Editing an antibody Fv against a Mucilaginibacter HPt domain

The starting design was an antibody Fv seated across the helices of an HPt (histidine-containing phosphotransfer) domain-containing protein from an unclassified Mucilaginibacter.

Target sequence, possibly one domain of the protein: MNANKPYDLTTIYAISDNNPEFLEKLLLVFTDAVSADIISLKAAANDNNWPEVGQLAHKIKPSLSHFGITSLTDVIRGLEHNSGTDSAYLKAMVNQLDNVMGNVLMGLKEEFPAVFK

Starting design: VH: DVQLQESGPSLVKPSQTLSLTCSVTGDSITSNSWSWIRKFPGNRLEYMGFVDDDGDTYYNPSLKSRISITRDTSKNQYYLDLNSVTTEDTATYYCANYFLFYWGQGTLVTVSA VL: DIVLTQSPATLSVTPGNSVSLSCRASQSVRAKLHWYQQKSHESPRLLIKYVEFPMSGIPSRFSGSGSGTDFTLSINSVETEDFGMYFCQQSEDDPYTFGGGTKLEIK

Predicted starting complex, target first:
């Protein structure tokens, strides 16, 4: 599972209750919202606005859990609770968040090409 | 089928801690995230917070200094503690899953001297 | 906090007629907008999730529409069992918030 995909859709399939149209909606809502929030998070990090980074990480974290993106568990927690952490280390965590999410979005597009065009 | 049931006292005195239990059947509490919601007199609903499958908690900022959500995985229960209550905390309290698909029946808690 | 404003506060309708309930958000909630029904002495019941997707068992006379900040719950040919409170709820931003509700009552 984790060796082949950077996500696990078990929870998402359960929520979709065998409704393929609703599953497609969940995938689109997730990718649209998380992509926008990551752009905002990166902008806040570039401005050294770590309180805003923390708020955006908090907002994103449940979505990462529901999509089974477990490789980011420690990263998202560290970005959320960032007081007292070195800014260079936090920026490295932002880069890791961005890189893994890029792989997630690419994997979803590959698995569901009709959903993502 | 997932079922949730609230339990706890129906009357709490001001300044005390309101403590409620949610018993979950039909799912393991470590397989999902679980919420507390309350409904005030006058039909206003407030999302209080949740505990996720890892045990991490997320609280409404309006309650942050007073609220605690915990769980006991061996009993398949999760809990609400609301400290330093006032009469403004009188409400019907609901437990529910994270997505709010499944709700308990609700329990009215009155805060009165 | 994202404020959800529901209108009207009360809607009186004769069974058989159709109604529309409005929910407006103070900022975009994208498609993370959900509708609940609550009858007297019952828990809220999720009707429509993610704007337009009914829960299993919800009658086809219920439908949802909208996006961004403006959302509508429509009930075609209201039945007597439909009377009660209706709430919208957003899950776009923390904390999740509910609208103030619309009471649907018999005319």
């Amino acid at each position: 599972m984790n060796a082949n995909k950077p996500y696990d859709l078990t929870t998402i399939y359960a929520i979709s209750d065998n409704n393929p149209e609703f599953l497609e909606k969940l995938l689109l809502v997730f990718t649209d919202a998380v992509s926008a929030d990551i752009i905002s998070l990166k902008a806040a990090a570039n401005d050294n606005n770590w309180p805003e980074v923390g708020q955006l990480a908090h907002k994103i974290k449940p979505s990462l859990s529901h999509f089974g993106i477990t490789s980011l568990t420690d990263v998202i927690r560290g970005l959320e609770h960032n007081s007292g952490t070195d800014s260079a280390y936090l920026k490295a965590m932002v880069n890791q968040l961005d890189n893994v999410m890029g792989n997630v979005l690419m994997g979803l597009k590959e698995e569901f090409p009709a959903v993502f065009k | 089928d997932v079922q949730l049931q609230e339990s706890g006292p129906s009357l709490v005195k001001p300044s005390q801690t309101l403590s409620l239990t949610c018993s979950v059947t039909g799912d393991s509490i470590t397989s999902n995230s679980w919420s507390w919601i309350r409904k005030f007199p006058g039909n206003r609903l407030e999302y209080m917070g949740f505990v996720d499958d890892d045990g991490d908690t997320y609280y409404n900022p309006s309650l942050k200094s007073r609220i605690s959500i915990t769980r006991d995985t061996s009993k398949n229960q999760y809990y609400l503690d609301l400290n330093s209550v006032t009469t403004e905390d009188t409400a019907t309290y609901y437990c529910a899953n994270y997505f709010l698909f499944y709700w308990g029946q609700g329990t009215l808690v009155t805060v009165s001297a | 906090d994202i404020v959800l404003t529901q209108s009207p506060a009360t809607l009186s309708v004769t069974p058989g007629n159709s109604v529309s309930l409005s929910c407006r958000a103070s900022q975009s909630v994208r498609a993370k907008l959900h509708w609940y029904q609550q009858k007297s002495h019952e828990s809220p019941r999720l009707l429509i999730k993610y704007v337009e997707f009914p829960m299993s068992g919800i009658p086809s006379r219920f439908s949802g529409s909208g996006s961004g900040t403006d959302f509508t719950l429509s009930i075609n040919s209201v039945e007597t069992e439909d009377f009660g409170m209706y709430f919208c709820q957003q899950s776009e931003d923390d904390p999740y918030t509910f609208g103030g509700g619309t009471k649907l009552e018999i005319k």

Every structure and binding effect here is a computed best guess, with nothing measured. Binder residues carry H: or L: for the heavy or light chain, numbered sequentially along each, and target residues have no prefix.

The light chain laid L:Y50 and L:F53 against the helix around F22, with salt bridges from L:E52 to K25 and L:E92 to K59. Heavy-chain aromatics covered I15, H58, P62 and H66, while H:D56 paired with K61 and R77.

1. The first edit, L:E52D, shortened the CDR-L2 glutamate that paired with K25. The prediction: a far better binder, which became the working design. Aspartate kept the salt bridge, and new hydrogen bonds joined H:S33 to H66, H:D53 to T11 and H:D54 to S65. Some contacts went, including the bridge from H:D54 to R77. The shorter link may have let the whole Fv settle differently.

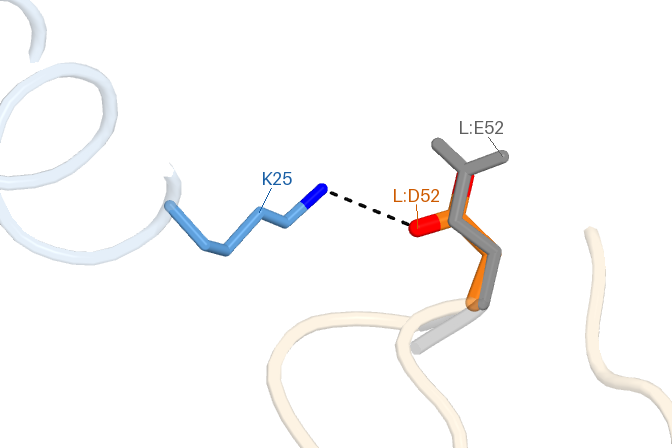
L:E52D beside K25, with the old binder laid onto the new pose, the old side chain gray, the new one orange and the target blue. Here and below, any dashes link polar atoms that lie close in one sampled model; only those that persist from model to model count as bonds in the text.

2. H:S31L/L:F53L replaced a serine grazing T11, A14 and I15, and a ring resting on E21, F22 and K25. The variant showed much poorer predicted binding. L:L53 no longer reached E21, the pose shifted, and the three newly gained hydrogen bonds disappeared. Losing the broad aromatic face could have unseated the Fv, although neither edit was tested alone.

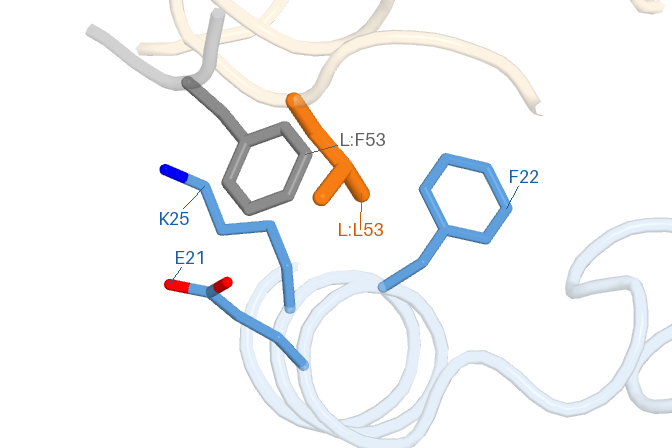
L:F53L with target E21, F22 and K25.

3. H:F101G/L:R30Y changed a phenylalanine with no stable contact at this stage and an arginine bonded to the backbone and carboxylate of D32. When the pair entered the working design, modelled binding declined sharply. Neither new residue held on to the target. Tyrosine cannot supply arginine's salt bridge, and glycine may also have loosened CDR-H3.

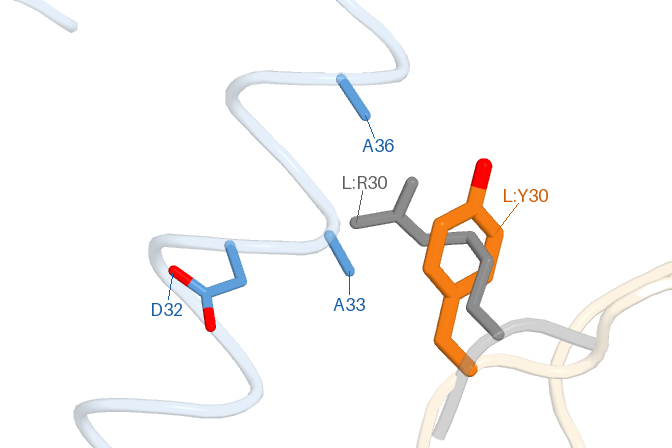
L:R30Y with target D32, A33 and A36.

4. L:Y50K put lysine in place of the tyrosine lying across F22, K25, L26 and V29. This form was predicted to grip the target far less tightly, and it could not be placed reliably. A positive charge was probably a poor match for a largely hydrophobic patch that already had K25 at its edge.

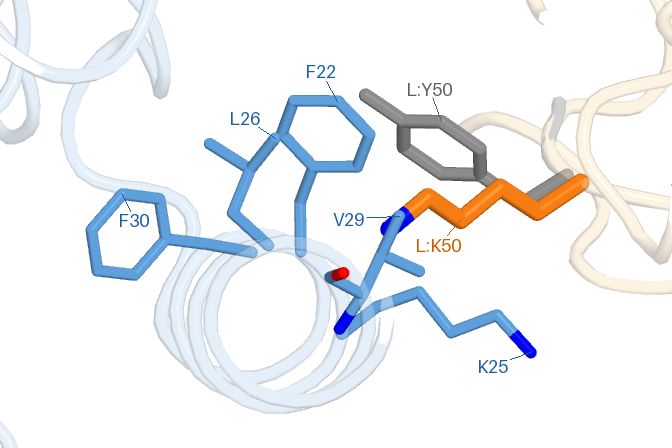
L:Y50K laid onto the earlier pose, with F22, K25, L26, V29 and F30.

5. H:D53N/H:Y58R/H:Y102W/L:E92Q altered, respectively, a hydrogen-bond partner of T11 and S65, a ring on H58, K61 and P62, a hydrogen-bond partner of D17, and the acid paired with K59. The computed result: a worse binder. H:N53 kept its hydrogen bonds and H:R58 found the H58 backbone, but the packing on K61, the D17 bond and the K59 bridge were lost. Any of those losses could have contributed.

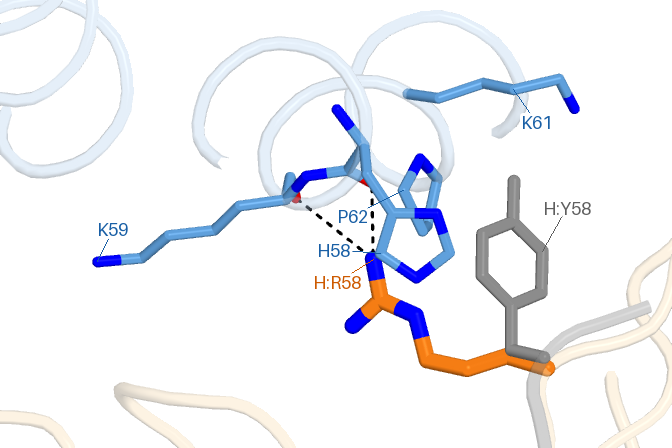
H:Y58R with target H58, K59, K61 and P62.

6. H:S31L/H:Y58D changed the lightly engaged CDR-H1 serine and the tyrosine spanning H58, K61 and P62. The variant showed poorer binding in the prediction. H:D58 hydrogen-bonded to H58 and packed against it but reached neither K61 nor P62, while H:L31 only brushed T11. One polar bond seemingly did not replace the coverage of a ring, though the leucine may share the blame.

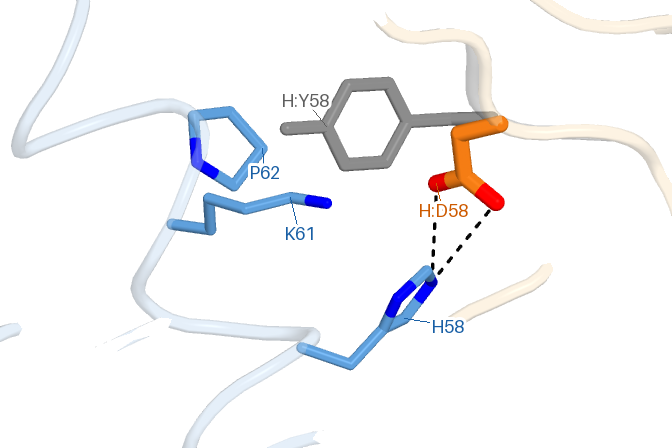
H:Y58D with target H58, K61 and P62.

7. H:N32K/L:K49R swapped an asparagine against I15 and a framework lysine against F22. With both introduced, predicted binding fell steeply. L:R49 stayed on F22, but H:K32 left I15. Despite some gains elsewhere, the hydrogen bonds from H:S33 to H66 and H:D53 to T11 broke, and H:F50 came off P62. A long, charged side chain near I15 may have disturbed the heavy chain's seating.

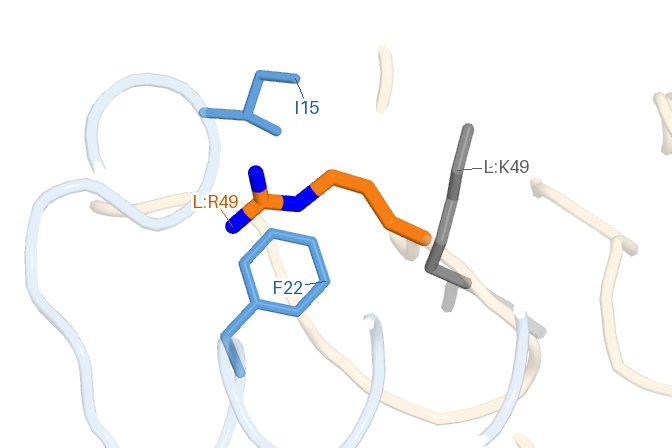
L:K49R with target I15 and F22.

8. H:D27S/H:S31R/L:K32Y/L:D94Y involved one firm contact, L:K32 on V29. H:D27 had no lasting partner, H:S31 skimmed the T11 helix, and L:D94 brushed H58. This form was expected to grip more tightly, and all four edits were carried forward. L:Y32 covered both V29 and A33, L:R30 gained packing and a backbone hydrogen bond at A33, and L:E92 no longer sat close to the like-charged D37. The other three edited sites made little or no contact, so a ring on that small hydrophobic surface is the likeliest explanation, though it was not isolated.

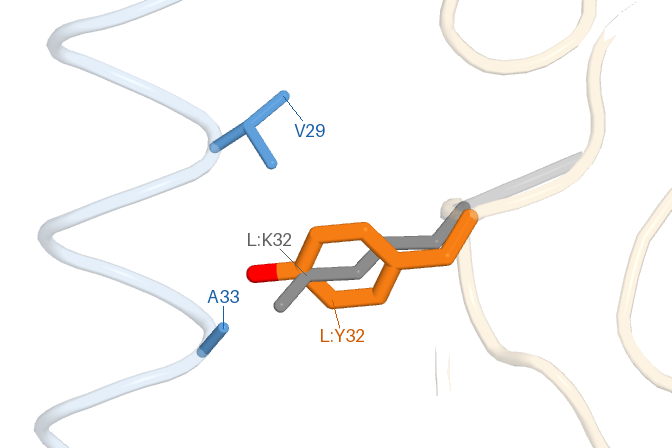
L:K32Y with target V29 and A33.

9. H:Y98N/L:Y50L/L:E92I/L:D93N replaced the tyrosines on H66 and the F22 patch, the glutamate bridging to K59, and an aspartate just reaching K59. The prediction: a much worse binder. No dependable pose emerged, so the new contacts are unknown. Removing two rings and a salt bridge together may have taken away too much support.

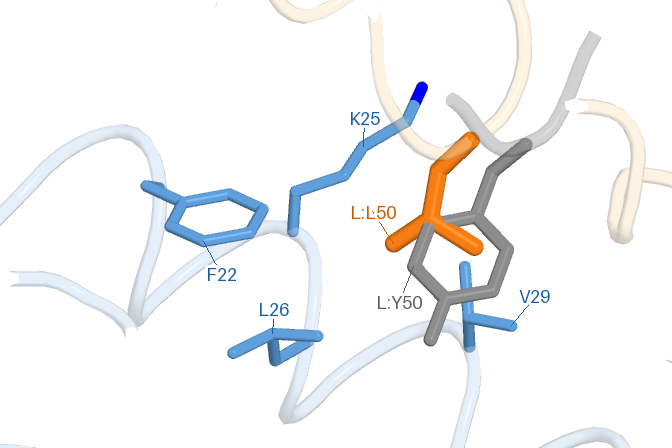
L:Y50L with target F22, K25, L26 and V29.

10. H:Y58F/L:E92V removed the hydroxyl from the ring on H58, K61 and P62, and the charge facing K59. The variant showed far poorer modelled binding, and its placement was uncertain. Losing the salt bridge is a plausible cause, since every design that replaced L:E92 fared worse, but each of those carried other edits too.

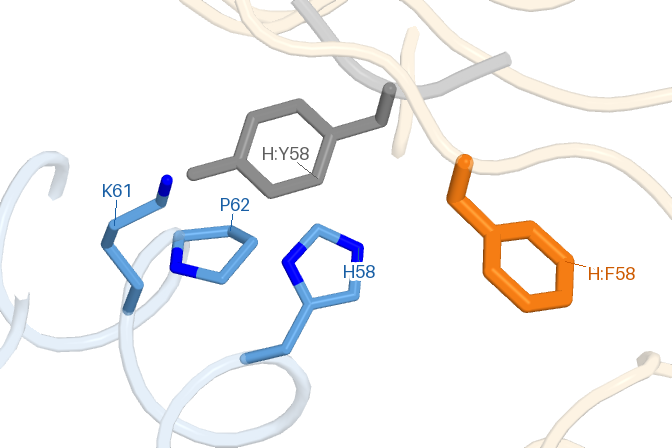
H:Y58F with target H58, K61 and P62.

11. L:Y32W enlarged the ring sitting on V29 and A33. When it was introduced into the working design, predicted binding declined. Tryptophan touched the same two residues, so the contacts do not explain the drop. Tyrosine's size or hydroxyl may simply have suited the site better.

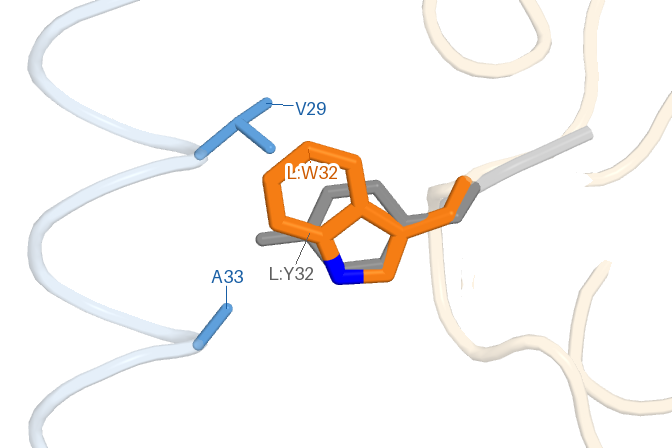
L:Y32W with target V29 and A33.

12. L:R30G removed an arginine that by now lay against A33, hydrogen-bonded to its backbone and paired with D37, albeit near the positive K59. The glycine form was computed to hold the target much less tightly. It kept none of those contacts. As a single edit, it suggests that the arginine's interactions outweighed any repulsion from K59, although extra loop flexibility could also have hurt.

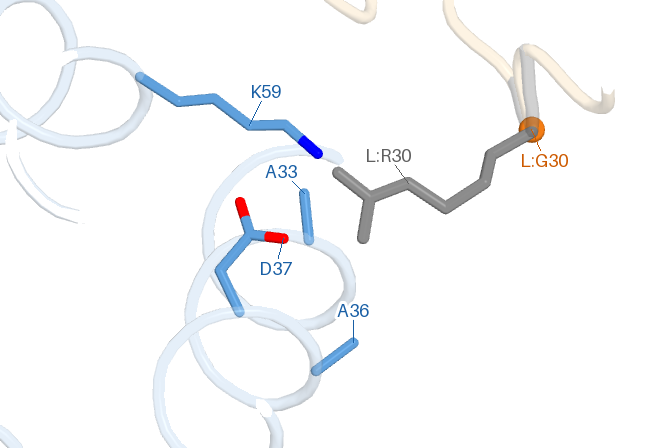
L:R30G with target A33, A36, D37 and K59.

13. H:F50W/H:Y58F/L:F53W/L:D93V changed a ring on P62, a second on H58, K61 and P62, a third on E21, F22 and K25, and the aspartate grazing K59. The modelled outcome: a far worse binder. There was no trustworthy pose to inspect. Two tryptophans might have crowded the interface, but H:Y58F, shared with design 10, is also a suspect.

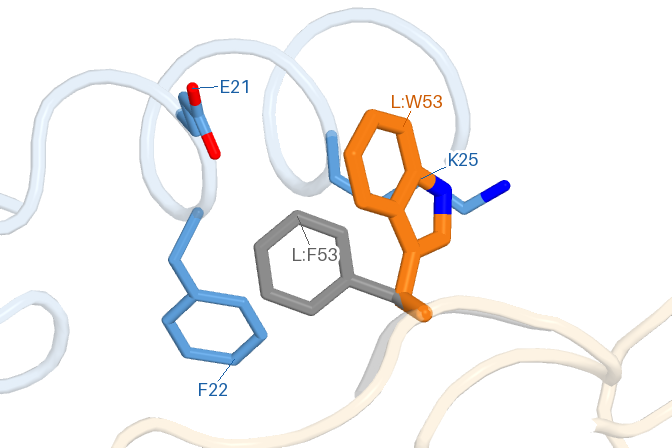
L:F53W laid onto the earlier pose, with E21, F22 and K25.

14. H:D53L/L:S56L replaced the aspartate hydrogen-bonded to T11 and S65, and a serine with no regular target contact. The variant showed better predicted binding and became the working design. H:L53 nestled against T11, S65 and H66, H:F101 regained I15, and L:L56 just brushed N19. Burying a carboxylate costs hydration, so nonpolar packing may have been worth more here than the hydrogen bonds. The contacts point to H:L53, though the two edits came together.

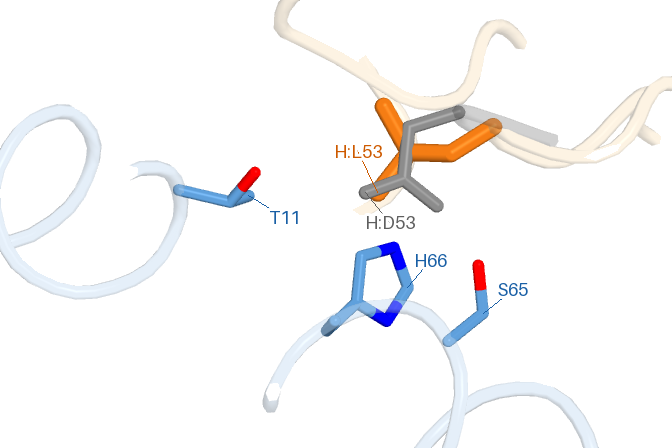
H:D53L with target T11, S65 and H66.

15. L:Y50L/L:L56G changed the tyrosine on F22, K25, L26 and V29, and the leucine near N19. With these introduced, computed binding held roughly steady, and the edits were not kept. L:L50 packed against K25 and V29 and made a backbone hydrogen bond with K25. L:A31 picked up V29 and L:D93 picked up K59, while L:F53 lost K25. Leucine apparently preserved enough hydrophobic contact where lysine had not, which suggests that L:Y50L alone did not account for design 9.

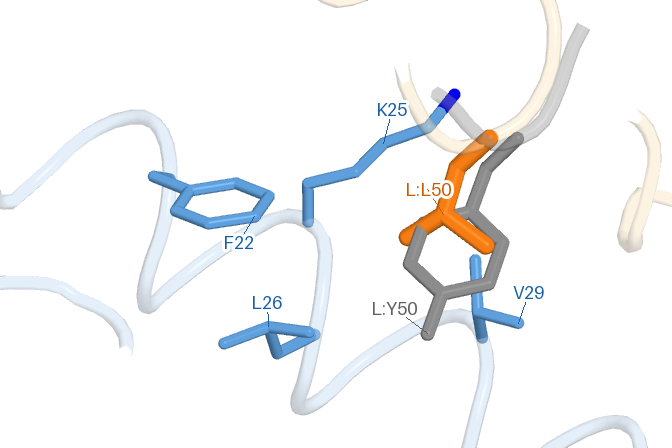
L:Y50L beside target F22, K25, L26 and V29.

16. H:F101P/L:Y94F replaced a ring against I15 and a tyrosine at the fringe of H58. This form was predicted to grip about as tightly, and the working design stayed as it was. Neither new residue made a lasting contact, so both old contacts appear to have been dispensable, perhaps in part because H:F99 also covered I15.

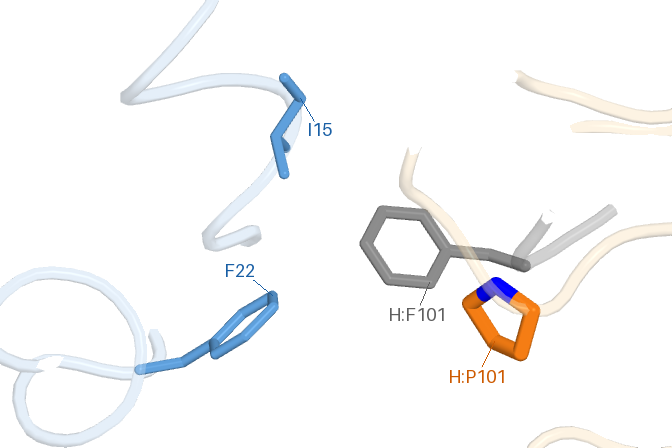
H:F101P with target I15 and F22.

17. H:R31S/H:Y98D reverted an arginine that only skimmed T11 and replaced the tyrosine resting on H66. The prediction: a worse binder. H:D98 hydrogen-bonded to H66, H:F99 gained L26, and H:S31 remained marginal. As in design 6, trading a ring against histidine for an aspartate hydrogen bond looked unfavorable, though the accompanying edit may have mattered.

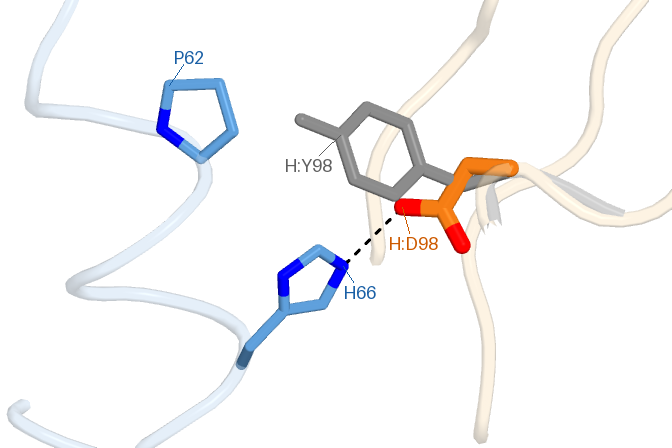
H:Y98D with target P62 and H66.

The best overall was design 14, predicted to bind far better than the start and modelled with a confident interface. It carried H:D27S/H:S31R/H:D53L and L:K32Y/L:E52D/L:S56L/L:D94Y.

Final design: VH: DVQLQESGPSLVKPSQTLSLTCSVTGSSITRNSWSWIRKFPGNRLEYMGFVDLDGDTYYNPSLKSRISITRDTSKNQYYLDLNSVTTEDTATYYCANYFLFYWGQGTLVTVSA VL: DIVLTQSPATLSVTPGNSVSLSCRASQSVRAYLHWYQQKSHESPRLLIKYVDFPMLGIPSRFSGSGSGTDFTLSINSVETEDFGMYFCQQSEDYPYTFGGGTKLEIK

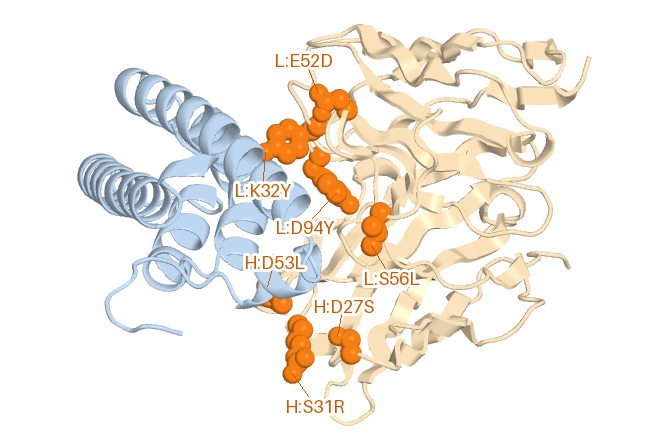
The final complex, with the target pale blue, the binder pale orange and side chains that differ from the start as orange spheres.

Against this target, the predictions favored hydrophobic coverage of the helices, edged with matched charges. On the light chain, that meant an aromatic or leucine at L:50, phenylalanine at L:53 over F22, and tyrosine at L:32 over V29 and A33. The clearest charge preferences were aspartate at L:52 for K25 and arginine at L:30 for D37, with less direct support for glutamate at L:92 facing K59. On the heavy chain, where all the evidence came from combined edits, they favored leucine at H:53 and tyrosines at H:58 and H:98, covering the stretch from H58 to H66. H:F50, H:F99 and the salt bridges of H:D56 rounded out that side, while H:101, L:56 and L:94 looked tolerant of change.

The predictions argued against lysine at L:50, tryptophan at L:32 and stripping the side chain from L:30. More tentatively, they disfavored lysine at H:32 and exchanging the heavy chain's contact tyrosines for polar or charged residues, even when a new hydrogen bond formed.